# Fitting a minibinder to 2-isopropylmalate synthase

This site on actinomycete 2-isopropylmalate synthase poses two chemical problems at once. Its helices mix acidic and basic side chains, so a charge that suits one neighbour may repel the next. Beside them, strands and loops offer methionine, proline and glycine, where shape and exposed backbone matter. A 93-residue helical minibinder has to span both surfaces. All structures and binding effects here are computed, not measured.

Target sequence, possibly a single domain: MSELRIRTTILQEGPAASIRLTEAQVTELGGARNAPVTVTIGDRTARLRIGQMGGDSMVGLSKAARAELGVEYGEEVEAVIALDTAERSVELPPELAAALEEDPTAKAAFDALAPSKRKEMARSIAEAKAAETRQRRLEKALDQLRQRTAG

Starting binder: SEEERRDKLLDELYEMIEENPEEVKRLAEEDPLAKEVYDFAMEVNAFAAKILFNIVFVNDKEEKKELRKMRKEHRKLEKKLAKLVEKYVKRNN

Modelled complex:
């Protein structure tokens, strides 16, 4: 059972925050690139998820997650991070999944696509190596989905 | 459209960088304009990575408002990068 104990600083990444992990720490923890994790700071525990930024792994923290853990940007903390069990079953890029969750129109259009069309859209976004390209493919996909329901 | 043309230009830039890392590094060492393009491309790419990260992890209204501001700033940077790339291409034609 892999459990990672680290002293780290909560970094700001825009409105979201991060706990950055080194390659050695990711290896020690194990699990998938986007694995769900538990993070304990003090006597508070939150169920969070590993995310990626430019090839680097980190735990992402929403405003709600920071409130739950009682932390803010810039704080140095001792965090205990462990895999939150669960089978990895990521069919969609995390960015696409999140965008669809927040856009019911696009979600409905996506769900109406044939399975092969859903796979191709996901693959196109996942295959982009540069973040710039991945972002543009995500935006194009969402635009296509929104146009489908408008007509 | 103008946006589609810009997007295609930028996609081609990043593909060239990804497929030819050693050639791009050498060119940047020899040519100040190529270095400027490369350095700014890396800066704009890092900004996009930050946006993608935030797309995954933000969830409340205030966070989404800030993300929209980041998206607007990023589009400005993409426009500046595209102009810089066009300057490089024009000089070398």
């Amino acid at each position: 059972m892999s459990e990672l104990r680290i002293r780290t600083t909560i970094l700001q990444e825009g409105p979201a925050a991060s706990i950055r992990l080194t390659e050695a720490q990711v290896t020690e923890l194990g699990g998938a690139r986007n694995a769900p994790v538990t993070v304990t700071i003090g006597d508070r525990t939150a169920r969070l998820r590993i995310g990626q930024m430019g090839g680097d792994s980190m735990v992402g923290l929403s405003k709600a997650a920071r409130a739950e853990l009682g932390v803010e940007y810039g704080e140095e903390v001792e965090a205990v991070i462990a895999l939150d069990t669960a089978e990895r079953s990521v069919e969609l890029p995390p960015e696409l999944a999140a965008a669809l969750e927040e856009d019911p129109t696009a979600k409905a259009a996506f769900d109406a696509l044939a399975p092969s069309k859903r796979k191709e859209m996901a693959r196109s976004i996942a295959e982009a190596k540069a973040a710039e390209t991945r972002q543009r493919r995500l935006e194009k996909a969402l635009d296509q989905l929104r146009q489908r329901t408008a007509g | 459209s103008e946006e589609e043309r810009r997007d295609k230009l930028l996609d081609e830039l990043y593909e060239m960088i990804e497929e030819n890392p050693e050639e791009v590094k050498r060119l940047a060492e020899e040519d100040p304009l190529a270095k400027e393009v490369y350095d700014f491309a890396m800066e704009v790419n890092a900004f996009a990575a930050k946006i993608l990260f935030n797309i995954v992890f933000v969830n409340d209204k205030e966070e989404k408002k800030e993300l929209r501001k980041m998206r607007k700033e990023h589009r400005k940077l993409e426009k500046k990068l595209a102009k810089l790339v066009e300057k490089y291409v024009k000089r070398n034609n």

Each trial makes replacements in the working design, the best binder so far.

## Trial 1: F57Y

Problem. Binder F57, in helix 3, rests on target strand residues R49, G51 and G60. Does F57Y improve predicted binding?

Solution. No, predicted binding declines. Tyrosine keeps target G60 and hydrogen-bonds to the backbone of R49 and G51. These bonds may not repay the cost of stripping water from its hydroxyl.

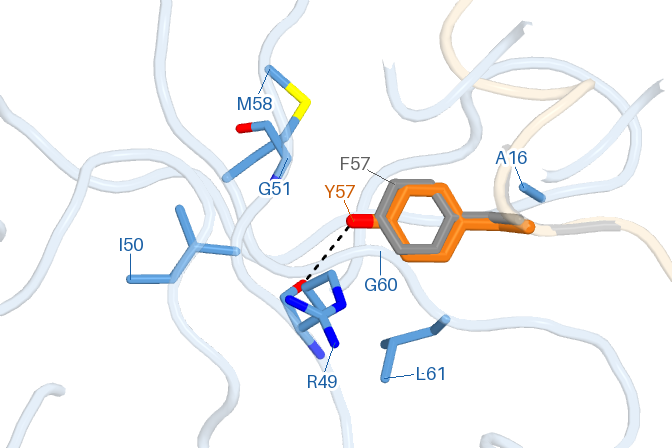
F57Y near target R49, G51 and G60, with the old side chain gray, the new one orange and target residues blue. Only one of the repeated predictions is pictured each time, with dashes for its possible hydrogen bonds; a bond that most other predictions lack is treated as absent in the text.

## Trial 2: F53Y

Problem. Binder F53, in helix 3, touches target E13, A16, S18, M53, M58 and G60. Does F53Y favour or disfavour the modelled complex?

Solution. It disfavours it. Tyrosine bonds to the target's A17 backbone but loses A16, S18 and G60. In this setting, the hydroxyl probably unseats a well-nestled ring.

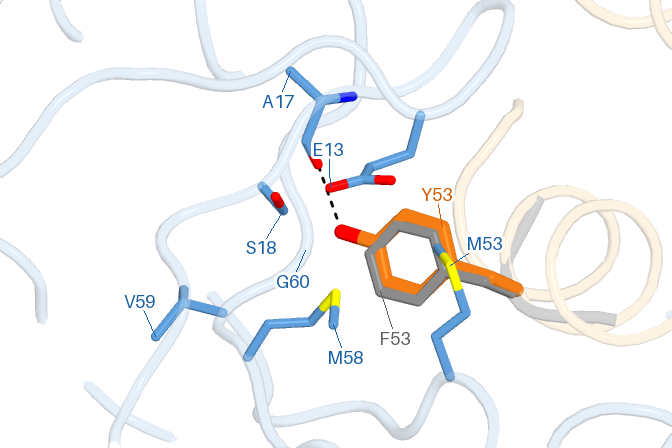
F53Y beside target A17, M53 and M58.

## Trial 3: F53M

Problem. F53M puts a flexible chain in place of that same ring. Is this a predicted downgrade?

Solution. Yes, a downgrade. Methionine retains all the ring's target partners except G60. A flat, rigid side chain may fill this space better and lose less freedom on binding.

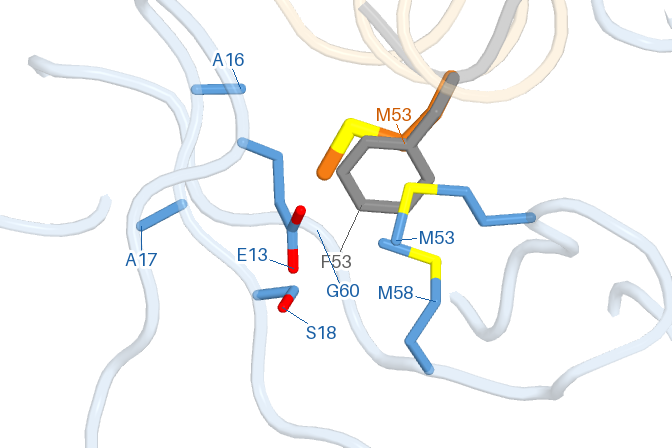
Binder F53M among target A16, M53, M58 and G60.

## Trial 4: N45D, A48S, L52A, E63R

Problem. In binder helix 3, N45 bonds to the backbone of target A131 and E132, A48 touches both, and L52 lies against E95, A131, R134 and Q135. Binder E63, in helix 4, meets target P15 and K63. With N45D, A48S, L52A and E63R, is the variant expected to out-bind the working design?

Solution. No, it falls short. Binder D45 keeps the backbone bonds and S48 adds a bond to target E132, but A52 hardly reaches the target and R63 loses target K63. Removing leucine's bulk is a plausible cost, though no replacement is tested alone.

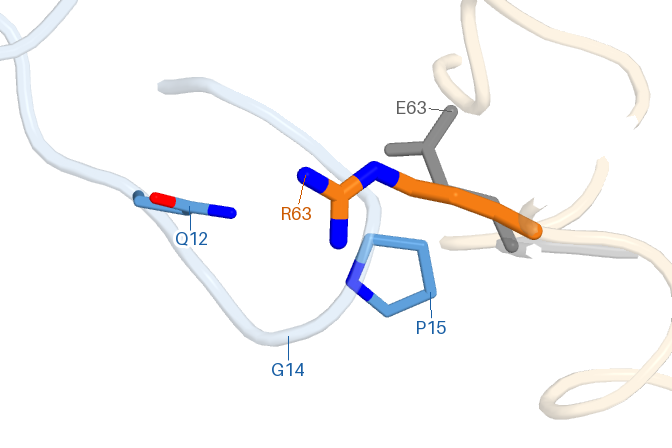
E63R near target G14 and P15, with the old binder laid onto the new pose.

## Trial 5: D7S, L10V, L52P, V58E

Problem. In binder helix 1, D7 touches target R136 and L10 grazes E132 and R136. Binder L52 sits on the target helices, and loop residue V58 covers target P15 and A16. Do D7S, L10V, L52P and V58E improve predicted binding?

Solution. No, it declines sharply, and no reliable pose emerges. Proline could disrupt helix 3, and glutamate brings charge to a nonpolar contact, but the cause remains uncertain.

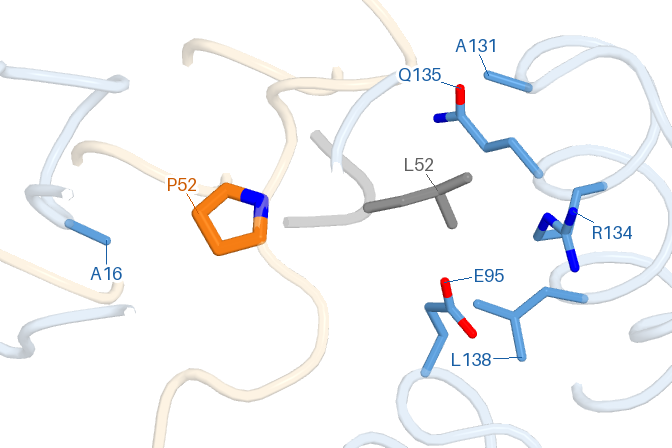
L52P near target E95, R134 and Q135, with the variant laid onto the earlier pose.

## Trial 6: Y14D, N45Y, V58F, D60Q

Problem. Binder Y14, in helix 1, lies on target A130 and E132. Binder N45 bonds to target backbone, V58 covers target P15 and A16, and loop residue D60 pairs with target K63. Do Y14D, N45Y, V58F and D60Q favour the modelled complex?

Solution. They strongly disfavour it, leaving the binder's placement uncertain. Aspartate may repel target E132, while the other replacements remove an amide, add bulk and neutralise a salt-bridge partner.

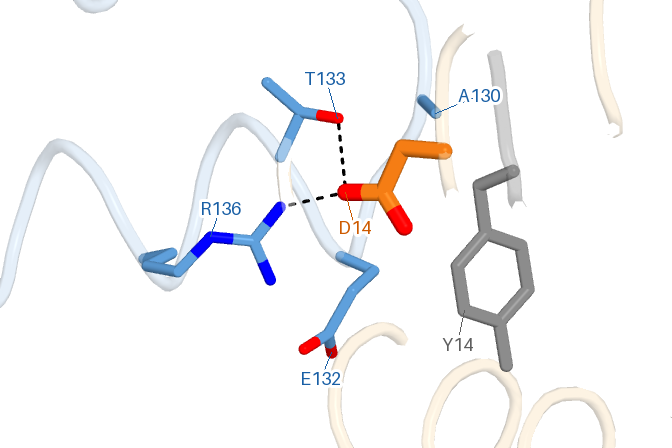
Y14D beside target A130, E132 and R136.

## Trial 7: Y14D, F53T, K64R, E66D

Problem. Binder Y14 touches target A130 and E132, and F53 meets the target methionines. In helix 4, binder K64 pairs with target E102 and E66 touches P15. Are Y14D, F53T, K64R and E66D together a predicted downgrade?

Solution. Yes, a large one, without a trustworthy pose. Losing two aromatic contacts seems likelier to matter than the two charge-preserving replacements.

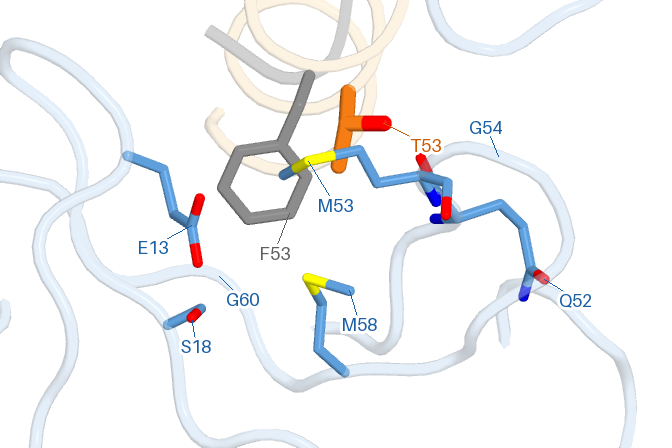
F53T near target M53 and M58, with the variant laid onto the earlier pose.

## Trial 8: N59Q

Problem. Binder loop residue N59 only brushes target S62. Can N59Q out-bind the working design in the prediction?

Solution. No, it falls short. The longer amide hydrogen-bonds to target S62, while binder K50 loses target E13 and V58 loses A16. The new bond may come at the expense of the neighbouring fit.

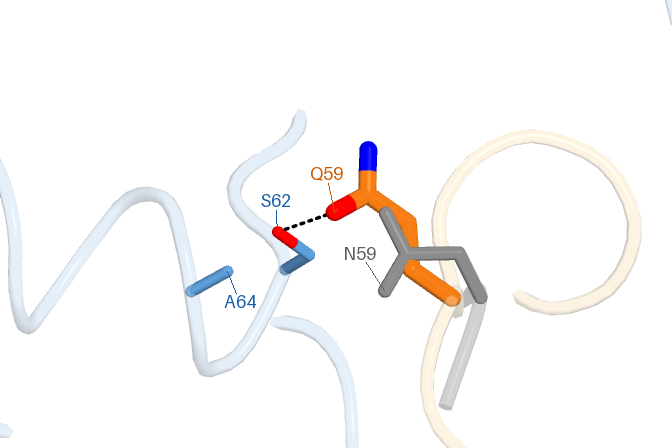
N59Q beside target S62 and A64.

## Trial 9: V56Y

Problem. Binder V56, in helix 3, sits against target P94 and E95. Does V56Y improve predicted binding?

Solution. No, it declines. Tyrosine reaches target R49, G51, P94 and A98 and makes a backbone hydrogen bond with R49, but leaves E95. The broader contact does not explain the decline.

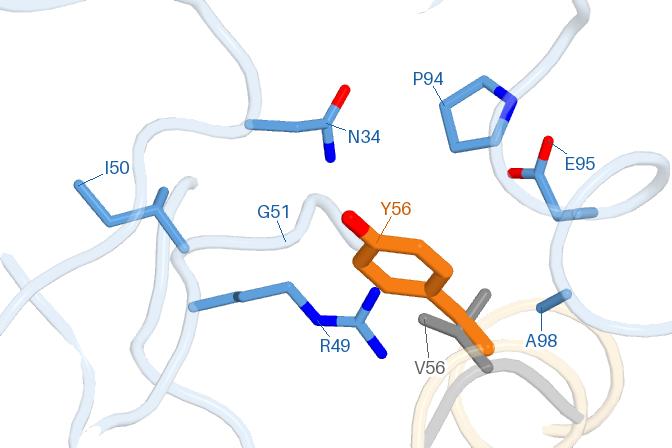
V56Y among target R49, G51, P94 and A98.

## Trial 10: L10W, E18W, A49L, K50L

Problem. In binder helix 1, L10 grazes target E132 and R136, and E18 touches K129. In helix 3, binder A49 skims target M53, G54 and A131, and K50 touches E13. Do L10W, E18W, A49L and K50L favour the modelled complex?

Solution. They disfavour it. The new side chains meet target E132, K129, M53, A131 and E13. Several of those partners are charged, so extra nonpolar bulk may be poorly rewarded.

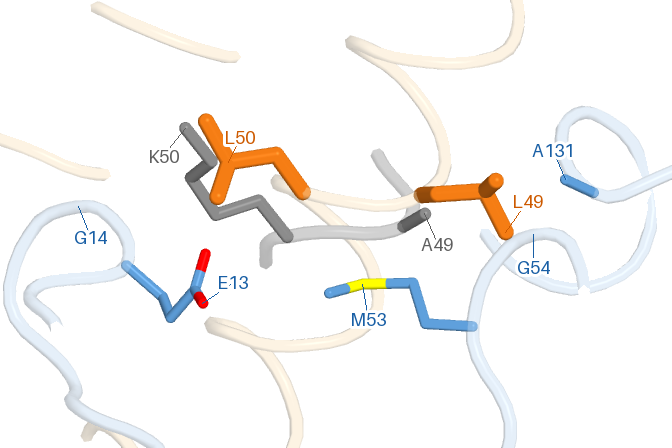
A49L and K50L near target E13, M53 and A131.

## Trial 11: L10F, E18M, N54Y, E78K

Problem. Binder L10 grazes target E132 and R136, and E18 touches K129. Binder N54, in helix 3, touches target P15 and bonds to the E13 and A16 backbone. Binder E78, in helix 4, pairs with target R136 but lies near acidic E132. Are L10F, E18M, N54Y and E78K a predicted downgrade?

Solution. No, an upgrade, and all four enter the working design. Binder F10 remains peripheral, M18 covers target K129 and A130, and E19 now pairs with K129. Binder Y54 rests on target E13 and P15, bonding to the E13 and G14 backbone. Binder K78 gives up the R136 bridge but ends the like-charge pairing with target E132. Better loop coverage and less repulsion could both help; their shares are unknown.

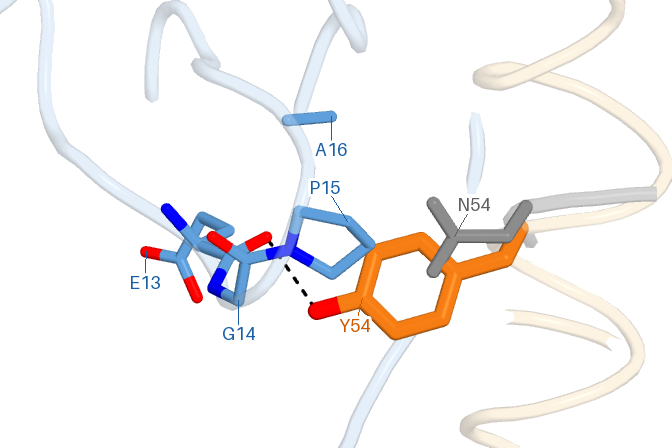
N54Y against target E13, G14 and P15.

## Trial 12: F53Y

Problem. Binder F53 now rests on just target M53 and M58. Can F53Y out-bind the working design in the prediction?

Solution. No, it roughly ties, and phenylalanine stays. Tyrosine keeps target M53 and trades M58 for A16. Unlike in trial 2, the ring starts with few partners, perhaps leaving less for a hydroxyl to disturb.

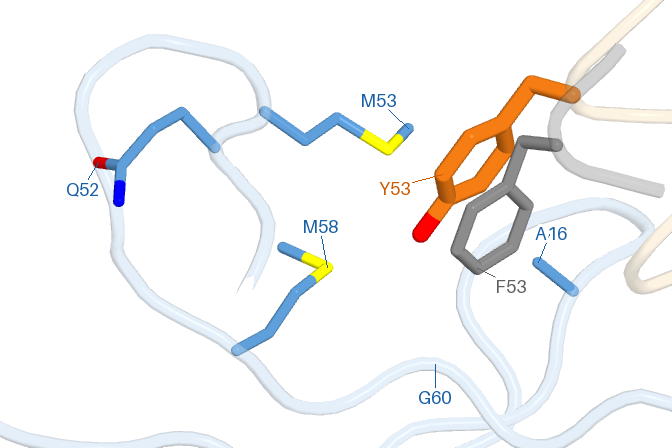
F53Y near target A16, M53 and M58.

## Trial 13: I51V, Y54R, I55F, E63M

Problem. Binder Y54 lies on the target's E13–P15 loop. Three other binder residues make glancing contact: I51 with target Q135, I55 with E95, A98, A99 and L138, and E63 with P15 and K63. Do I51V, Y54R, I55F and E63M improve predicted binding?

Solution. No, it falls steeply, with no dependable pose. Losing the ring at 54 or crowding position 55 might be responsible.

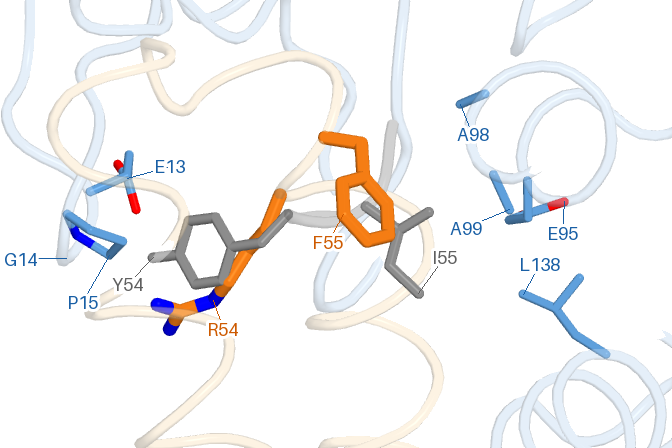
Y54R and I55F near target P15, A98 and L138, with the variant laid onto the earlier pose.

## Trial 14: A49D, L52M, F53L, F57E

Problem. Along binder helix 3, A49 skims target A131, L52 meets E95, A131, R134 and Q135, F53 covers M53 and M58, and F57 covers R49, I50, G51 and G60. Do A49D, L52M, F53L and F57E favour the modelled complex?

Solution. They strongly disfavour it. Binder D49 touches target A131 and M52 stays on the target helices, but L53 and E57 shift toward target S62. Without either ring, helix 3 appears to lose its seat on the strands.

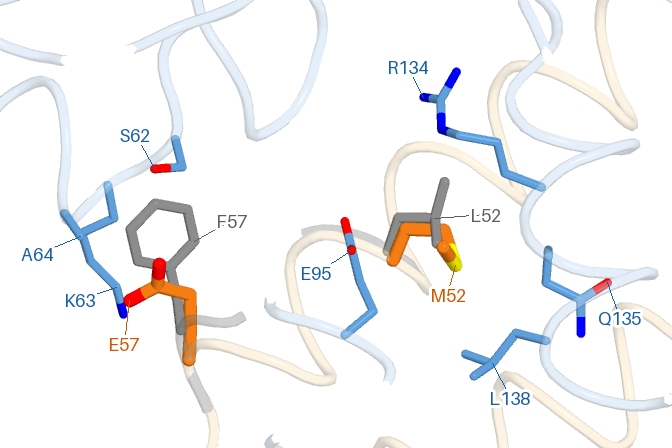
L52M and F57E near target S62, E95 and Q135, with the old binder laid onto the new pose.

## Trial 15: Y54N, F57Y, N59D, H74L

Problem. Binder Y54 covers target E13 and P15, F57 covers the strands, and N59 now touches target E102. Binder H74, in helix 4, grazes target E132 and Q135. Are Y54N, F57Y, N59D and H74L a predicted downgrade?

Solution. Yes, a large one. Binder N54 and Y57 bond to target backbone, L74 touches target Q135, and D59 leaves E102, possibly repelled. F57Y probably contributes, given trial 1, but cannot take all the blame.

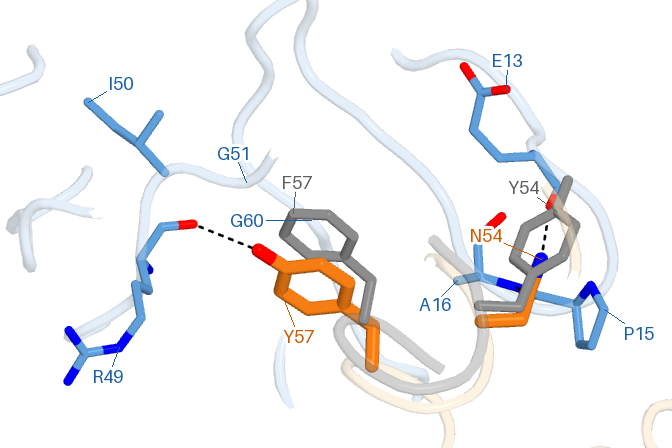
F57Y and Y54N near target P15, R49 and G60.

## Trial 16: H74Q

Problem. Binder H74 makes only slight contact with target E132 and Q135. Can H74Q out-bind the working design in the prediction?

Solution. Yes, it can, and it is carried forward. Glutamine hydrogen-bonds to target Q135, and binder K78 gains a salt bridge with E132. The flexible amide probably suits this polar surface and lets the nearby lysine settle.

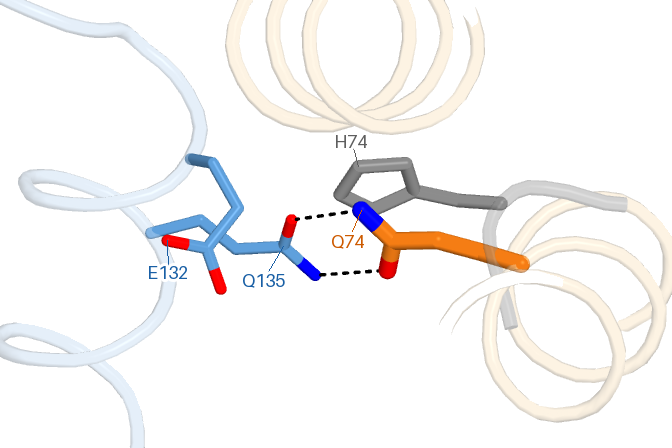
H74Q beside target E132 and Q135.

## Trial 17: F57L

Problem. Binder F57 now rests on target G60. Does F57L improve predicted binding?

Solution. No, it declines, although leucine touches target A16, G60 and S62. Glycine leaves the strand surface open, and a flat, nonpolar ring may cover it better than a branched chain.

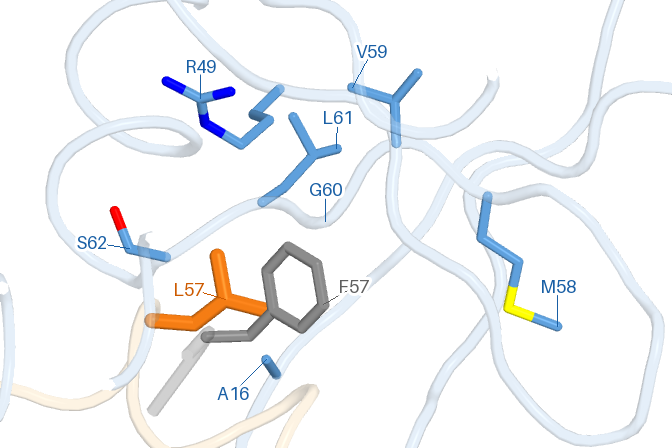
F57L near target A16, G60 and S62.

## What this target wants

The overall best design comes from trial 16 and carries L10F, E18M, N54Y, H74Q and E78K. Its modelled interface is confident, and it is predicted to bind far better than the start.

Final binder: SEEERRDKLFDELYEMIMENPEEVKRLAEEDPLAKEVYDFAMEVNAFAAKILFYIVFVNDKEEKKELRKMRKEQRKLKKKLAKLVEKYVKRNN

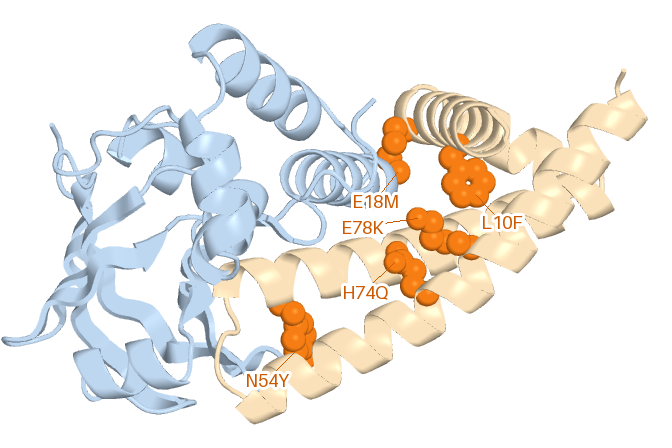
The final complex, with the target pale blue, the binder pale orange and side chains that differ from the start as orange spheres.

The predictions favour a largely nonpolar face on binder helix 3: phenylalanine at 53 against target M53 and M58, phenylalanine at 57 over G60, and compact valine at 56 against P94 and E95. Tyrosine at 53 at best ties. Binder L52 on the target helices, Y54 on P15, Y14 and M18 around A130, and N45 bonding to the A131 and E132 backbone complete this arrangement, though none is tested alone.

Around it, the predictions favour matched polar partners. Binder glutamine at 74, facing target Q135, is the one gain traced to a single replacement. In the final model, binder D7 and D11 pair with target R136, E19 with K129, K64 with E102, R71 with E139, and K78 with E132, although K78 also lies near positive R136.

The predictions argue against removing the aromatic rings, putting tyrosine at 56 or 57, lengthening 59 to glutamine, or adding nonpolar bulk wholesale. A new hydrogen bond or wider contact is not enough by itself to improve predicted binding.